Designing a minibinder against Erythrobacter heme oxygenase

A tryptophan on one of the target's helices stood out at this site, lying in a largely hydrophobic surface bordered by charged residues. The target was heme oxygenase from Erythrobacter, and the binder was a helical miniprotein of 84 residues. All structures and changes in binding described here came from computation, with nothing measured.

Target sequence: MRKAGGWDTLENYARFLKLQHAARQPVEAWLGLNAHSRDRPPNQTGLIAQDLAQLGLAPLATDETFAIAGTRTGQEDDLALGVAWVLAGSSLGNLSIAGEIRRCGNAQWPTAFLSDPAMLEFWKRLRAKLENSASEARIDAASRAAIAVFDHFLTHTKRPATARTAAVAEA

Starting binder: SLEALAREAEELAAEGDFDGLQRAILRLFKEVFREMFRGRRRSGRRSRRDRRRFDKAEKFQGRFLAGEPDPEEVLEAAREILRA

Backbone model:
Amino acid sequence: MRKAGGWDTLENYARFLKLQHAARQPVEAWLGLNAHSRDRPPNQTGLIAQDLAQLGLAPLATDETFAIAGTRTGQEDDLALGVAWVLAGSSLGNLSIAGEIRRCGNAQWPTAFLSDPAMLEFWKRLRAKLENSASEARIDAASRAAIAVFDHFLTHTKRPATARTAAVAEA
Amino acid sequence: SLEALAREAEELAAEGDFDGLQRAILRLFKEVFREMFRGRRRSGRRSRRDRRRFDKAEKFQGRFLAGEPDPEEVLEAAREILRA
């Protein structure tokens, strides 16, 4: 039996949007500081906030920062490619999620984030650039950055165990 | 290789080692990324198989960022990437 996704009810969809905003905000800030403008994907936290506002909700407040361990001066362009690949490479999956929302009878839910045409256009350009040969140094730096972004998202999208609360309840 | 990482993911899922499975997923994405970045040969194009593999990885990447996938979703994605 297939498990339900995190967008099967409006409540779950809102939680998904809040988690996506919280995860993307510090990464977008990092790109703003470190990426050349031509290599910077469109920000999507504004679109997520817009979708949440249509639901009567606000994004989660956060002051978390995003950093990539072992960064050397001069690697910013290579690191930015890896970060951009993770954010933009999700575009087909996001469209698939938007399609599921419509097929399940929820076409009235706001999906500006999931259906963002600007990110899809950026992804097409980035994918074409990635098909060119690159030095091993660029590949290694971009890969390290990509892994850092994936790890960052895992910490935001995991449901944390409430071990402290559970231990108190059993005591 | 992608094949070796897919076998490792199957082992980790069968053992119920979900933290290990998540690390294997990250290594799988790293290898997909490295394959994309190596580019095509000067005189040729990427094969239909490579193109299908990248397309499937891109679709799964979005679902991975959307939330922690369960072990069966991870295994199916790895198999689809290998079979493509």
């Amino acid at each position: 039996m297939r498990k339900a996704g995190g967008w099967d009810t409006l409540e779950n969809y809102a939680r998904f949007l809040k988690l996506q905003h919280a995860a993307r905000q510090p990464v977008e800030a990092w790109l703003g500081l470190n990426a050349h403008s031509r290599d910077r994907p469109p920000n999507q936290t504004g679109l997520i906030a817009q979708d949440l506002a249509q639901l009567g909700l606000a994004p989660l407040a956060t002051d978390e920062t995003f950093a990539i361990a072992g960064t050397r001066t001069g690697q910013e362009d290579d690191l930015a490619l890896g970060v951009a690949w993770v954010l933009a490479g999700s575009s087909l999956g996001n469209l698939s999620i938007a399609g599921e929302i419509r097929r399940c009878g929820n076409a009235q839910w706001p999906t500006a984030f999931l259906s963002d045409p600007a990110m899809l256009e950026f992804w097409k350009r980035l994918r074409a650039k990635l098909e060119n040969s690159a030095s091993e140094a660029r590949i290694d730096a971009a890969s390290r950055a990509a892994i850092a972004v994936f790890d960052h998202f895992l910490t935001h999208t995991k449901r944390p165990a409430t071990a402290r609360t559970a231990a108190v309840a059993e005591a | 290789s992608l094949e070796a990482l897919a076998r490792e993911a199957e082992e980790l899922a069968a053992e119920g080692d979900f933290d290990g499975l998540q690390r294997a997923i990250l290594r799988l994405f790293k290898e997909v990324f490295r394959e994309m970045f190596r580019g095509r040969r000067r005189s040729g194009r990427r094969s239909r198989r490579d193109r299908r593999r990248f397309d499937k990885a891109e679709k799964f990447q979005g679902r991975f960022l959307a939330g922690e996938p369960d072990p069966e979703e991870v295994l199916e994605a790895a198999r689809e990437i290998l079979r493509a």

That tryptophan, target Trp85, faced the binder's second and third helices. Each variant carried edits to the template, meaning the best binder up to that point.

1. Gln61Tyr replaced a helix 3 glutamine that hydrogen-bonded to the backbone of target Trp85 and Val86 and rested against Gly89 and Phe150. Predicted binding was weaker, and the edit was dropped. The variant could not be placed reliably, but tyrosine was plausibly too bulky to reproduce those bonds.

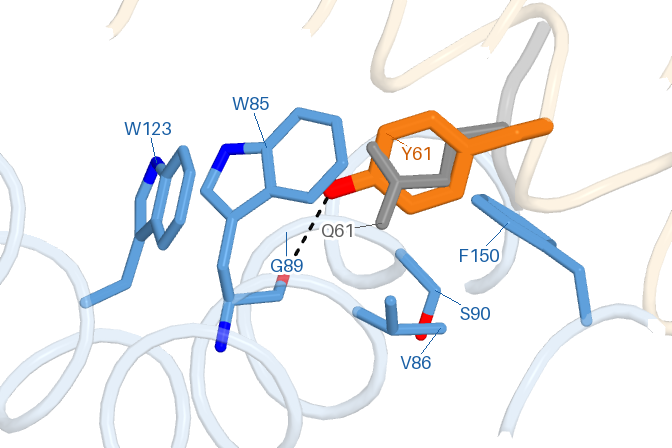
Gln61Tyr, with the old side chain gray, the new one orange, and target residues including Trp85, Val86 and Phe150 blue. Only one of the repeated predictions is pictured each time, with dashes for its possible hydrogen bonds; the description keeps to bonds found in a majority of the models.

2. Phe29Glu + Phe54Asp + Gln61Thr changed the same glutamine and two binder rings: Phe29 lay against target Phe150, while Phe54 grazed target Arg127. The combination was predicted to be deleterious and was discarded. No dependable binding geometry emerged. Adding charges near a hydrophobic surface and shortening the hydrogen-bonding side chain could each have contributed.

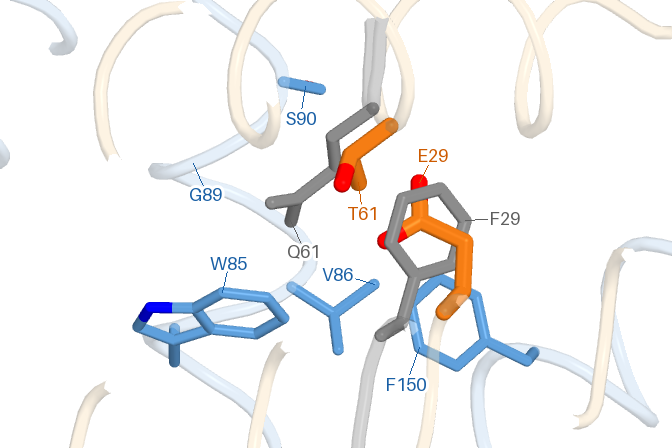
Gln61Thr and Phe29Glu with target Trp85, Val86 and Phe150.

3. Glu68Asp shortened a binder loop residue that only brushed target Thr157 and Lys158. The edit was predicted to be neutral, so the template stayed. Aspartate found no lasting contact, suggesting that the acid's length mattered little here.

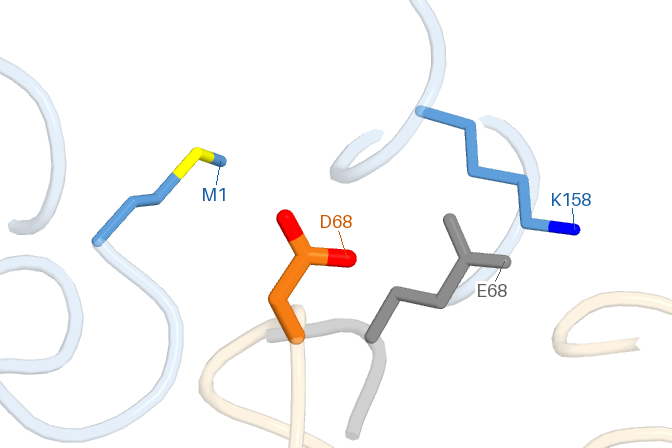
Glu68Asp with target Met1 and Lys158.

4. Gly62Ala added a methyl group in helix 3, where glycine had scarcely reached target Ser90, Gly93 and Asn94. The modelled interface improved, and this variant became the template. Alanine settled against target Ser90 and Gly93, although some packing elsewhere was lost. It probably filled a small hollow and may also have steadied the helix.

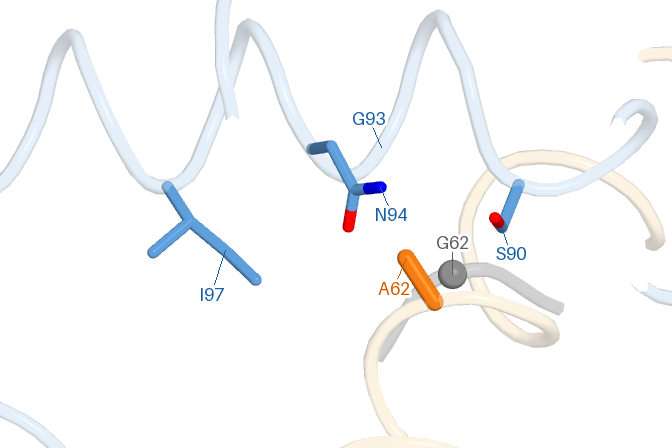
Gly62Ala with target Ser90, Gly93 and Asn94.

5. Ala62Leu enlarged the side chain now resting on target Ser90 and Gly93. Predicted affinity was much lower, and alanine was retained. The binder's position became uncertain, likely because a space so close to the target's backbone could hold a methyl group but not leucine.

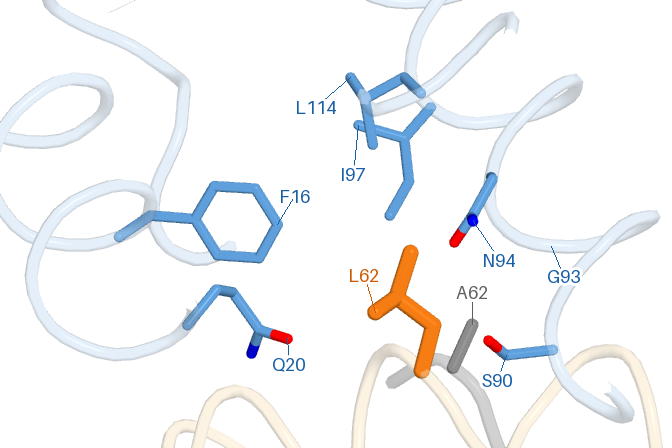
Ala62Leu with target Ser90, Gly93, Asn94 and Ile97.

6. Glu68Arg reversed the charge of the loop glutamate, which in this template formed a salt bridge with target Arg164. The modelled interaction got weaker, so glutamate stayed. Arginine lay against target Gly5 and Gly6, close to Arg15. Trading an attraction for a repulsion could explain why it fared worse than the earlier aspartate, which preserved the charge.

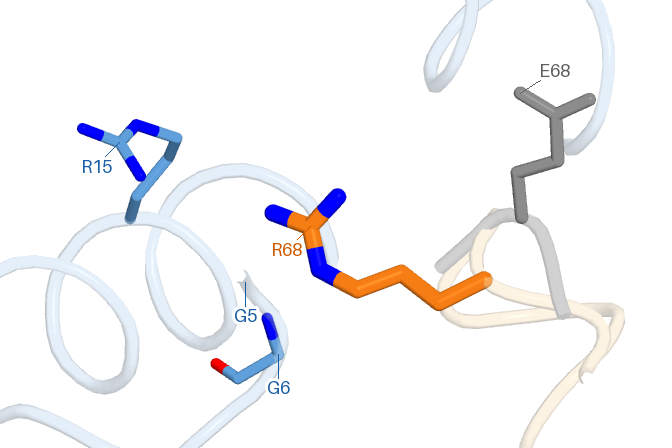
Glu68Arg with target Gly5, Gly6 and Arg15, the old binder superimposed on the new pose.

7. Phe29Ile + Glu58Arg + Leu65Phe altered both contact helices. Binder Phe29 had touched target Phe150, and Glu58 had bonded with target Trp123 and Arg127. Binder Leu65 had nestled among target Val86, Phe150 and Phe153. The modelled interface deteriorated, and none of the edits was kept. Without a trustworthy arrangement, repulsion from target Arg127 and crowding by the new ring remained only possible causes.

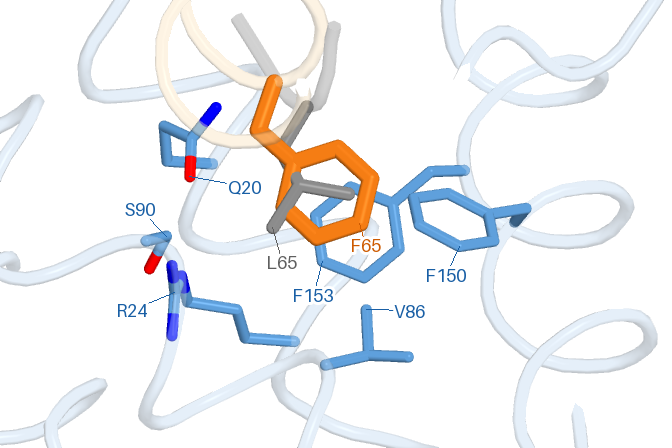
Leu65Phe with target Gln20, Val86, Phe150 and Phe153.

8. Glu58Ile removed the helix 3 carboxylate that hydrogen-bonded to target Trp123 and paired with Arg127. This was predicted to be deleterious, leaving the template unchanged. Isoleucine touched target Trp85, Gly89 and Trp123, but in this background the packing apparently did not repay the lost polar bonds.

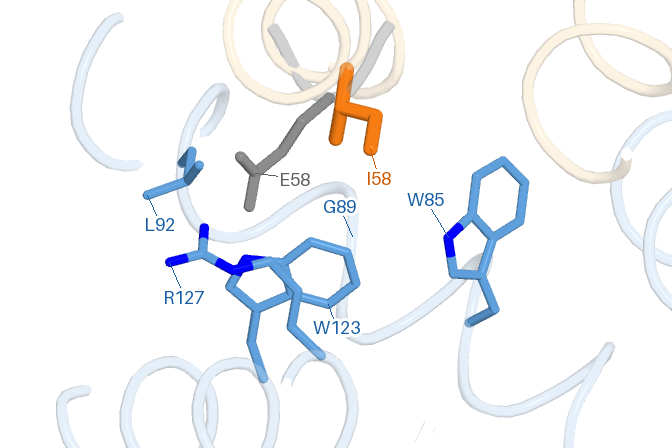
Glu58Ile with target Trp85, Gly89, Trp123 and Arg127.

9. Arg34Lys exchanged a helix 2 residue that formed a salt bridge with target Glu136 and leaned on Ile139. Predicted binding was about the same, and arginine remained. Lysine kept the packing but lost the bridge, which suggested that this particular charge pair contributed little.

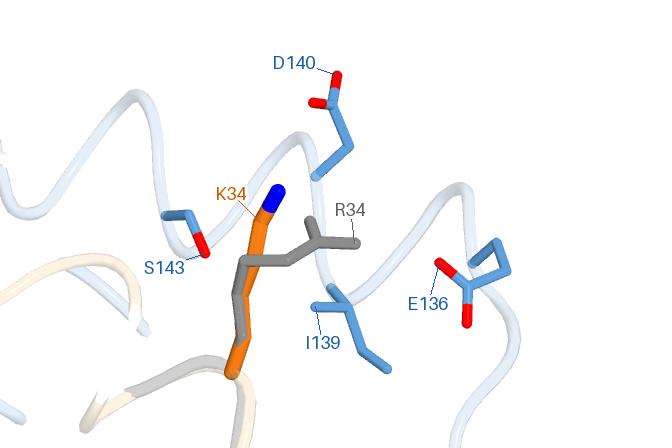
Arg34Lys with target Glu136, Ile139 and Asp140.

10. Phe37Leu trimmed a ring near the end of helix 2 that contacted target Leu130, Ala134, Ile139 and Ala142. Predicted affinity was much higher, making this the new template. Leucine fitted against target Leu81 and Ile139, and its backbone hydrogen-bonded to that of Ala134. Binder Arg40 and Arg46 also gained bonds to the target's Leu130–Glu131 stretch. The smaller side chain probably let the two backbones approach more closely.

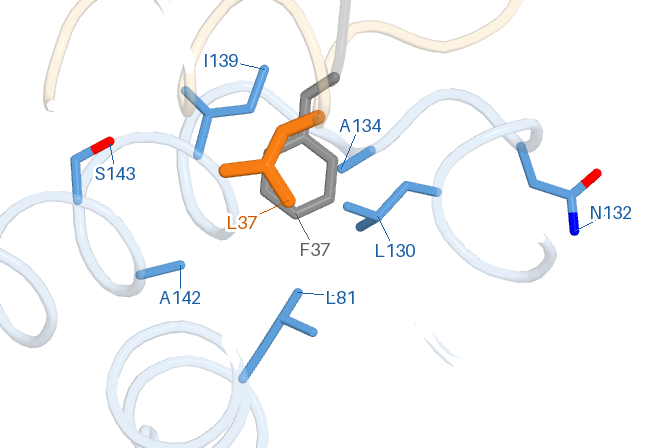
Phe37Leu with target Leu81, Leu130, Ala134 and Ile139.

11. Arg40Glu reversed a binder loop charge at a residue that lay against target Glu131 and shared a backbone hydrogen bond with it. Predicted binding weakened, and the edit was set aside. The new glutamate sat near target Glu131, and binder Arg46 lost its salt bridge there. Repulsion between the acids likely disturbed the loop.

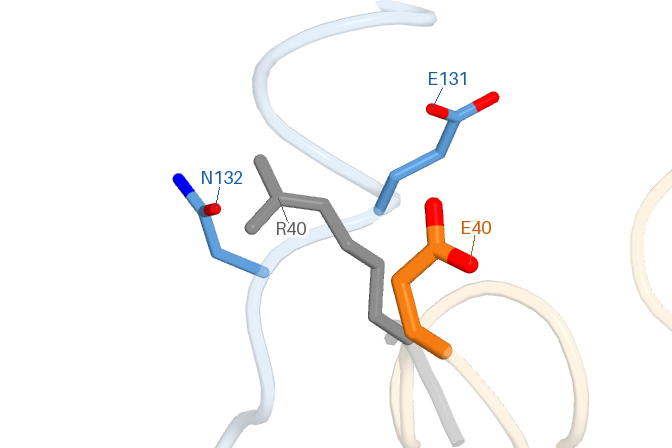
Arg40Glu with target Glu131 and Asn132.

12. Leu37Thr put a shorter, polar residue where leucine touched target Leu81 and Ile139 and bonded to the Ala134 backbone. The modelled interaction got far weaker, so leucine stayed. Threonine reached target Leu130 and Ile139 but lacked the Leu81 contact and the backbone bond. Being smaller than phenylalanine was evidently not enough, and leucine's reach and hydrophobicity seemed to matter too.

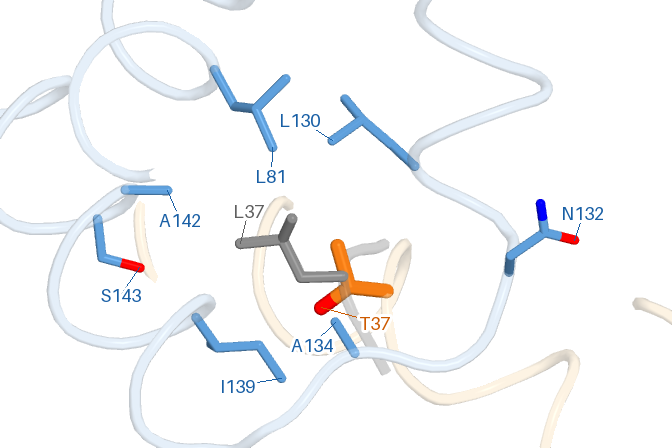
Leu37Thr with target Leu81, Leu130, Ala134 and Ile139.

13. Phe33Val + Leu37Val + Asp70Asn changed that same leucine, a loop aspartate with no stable partner, and binder Phe33, which lay among target Gly82, Trp85, Ala142, Ser143 and Ala146. The modelled interface deteriorated sharply, and the template stood. The binder shifted, with Val33 touching only target Trp85 and Ser143, and Val37 only Ile139. Binder Asn70 remained unengaged. Lost hydrophobic bulk was the likely cause, though no single edit could be blamed.

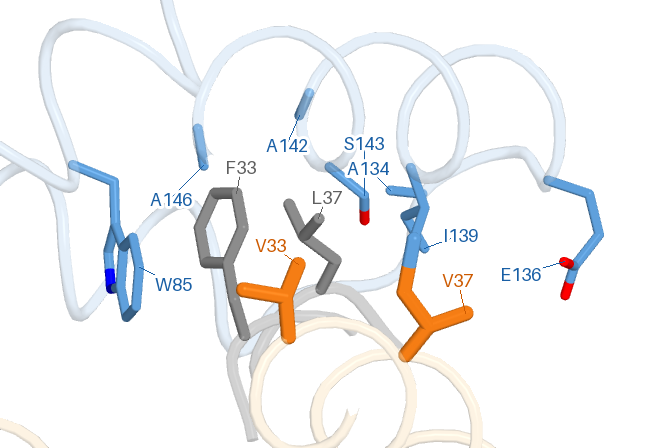
Phe33Val and Leu37Val with target Trp85, Ile139 and Ser143.

14. Phe33Trp enlarged the ring lodged between target Trp85 and the helix bearing Ala142, Ser143 and Ala146. The edit was predicted to be strongly deleterious and was not kept. Tryptophan retained only target Trp85, while binder Leu37 lost target Leu81. The indole was probably too large to sit where the phenyl ring had.

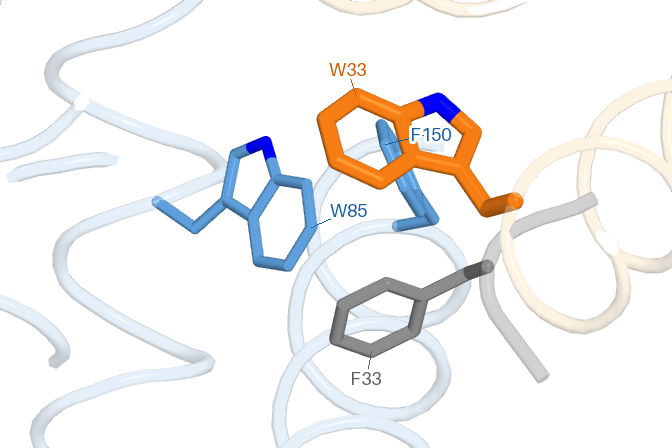
Phe33Trp with target Trp85 and Phe150, the old binder superimposed on the new pose.

15. Gln22Glu + Leu26Phe + Glu58Val edited both contact helices. Binder Gln22 had skimmed target Leu154 and Lys158, Leu26 had touched target Phe150, and Glu58 had bonded with target Trp85, Trp123 and Arg127. Predicted binding was stronger, and all three edits were kept. Binder Glu22 formed a salt bridge with target Lys158, Phe26 spanned target Phe150 and Leu154, and Val58 rested on target Gly89 and Trp123. Since isoleucine at binder position 58 had been unfavorable, the helix 2 gains may have outweighed a cost there, but these edits were never tested separately.

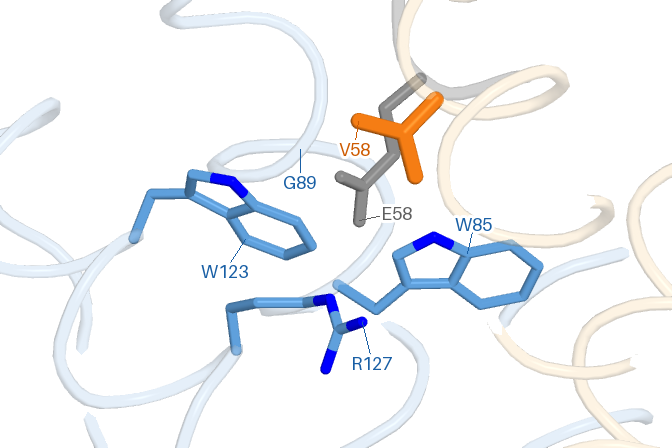
Glu58Val with target Trp85, Gly89, Trp123 and Arg127.

The best design overall carried Gln22Glu + Leu26Phe + Phe37Leu + Glu58Val + Gly62Ala. Its predicted binding was far stronger than the starting binder's, and its interface was modelled with confidence.

Final binder: SLEALAREAEELAAEGDFDGLERAIFRLFKEVFREMLRGRRRSGRRSRRDRRRFDKAVKFQARFLAGEPDPEEVLEAAREILRA

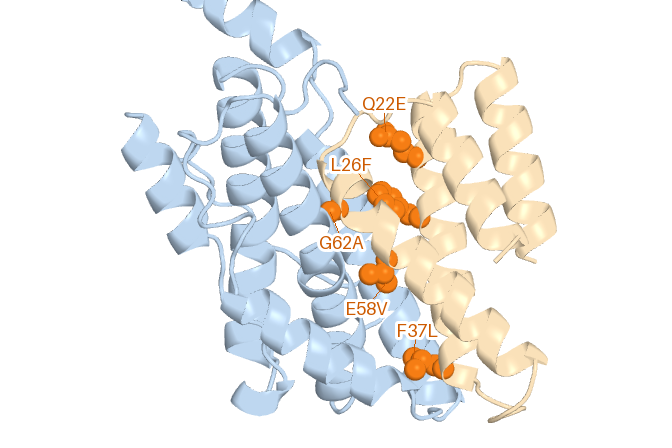
The whole final complex, with the target pale blue, the binder pale orange, and side chains that differ from the start as orange spheres.

Overall, the predictions favored closely sized hydrophobic side chains on the binder: phenylalanine at 33 beside target Trp85, leucine at 37 against target Ile139, and alanine at 62 facing target Ser90 and Gly93. Binder Phe26, Phe29 and Leu65 covered target Phe150, although their individual contributions were not isolated. Among polar residues, the predictions favored keeping binder Gln61 for its bonds to the target backbone. An acid at binder position 22, opposite target Lys158, and valine at 58 were supported only in combination with Phe26.

The binder edits to avoid, by the same predictions, were tryptophan at 33, threonine or a return to phenylalanine at 37, shrinking 33 and 37 together, tyrosine at 61, leucine at 62, and isoleucine alone at 58. Like charges at the rim were also disfavored, namely an acid at binder position 40 near target Glu131 and arginine at binder position 68 near target Arg15.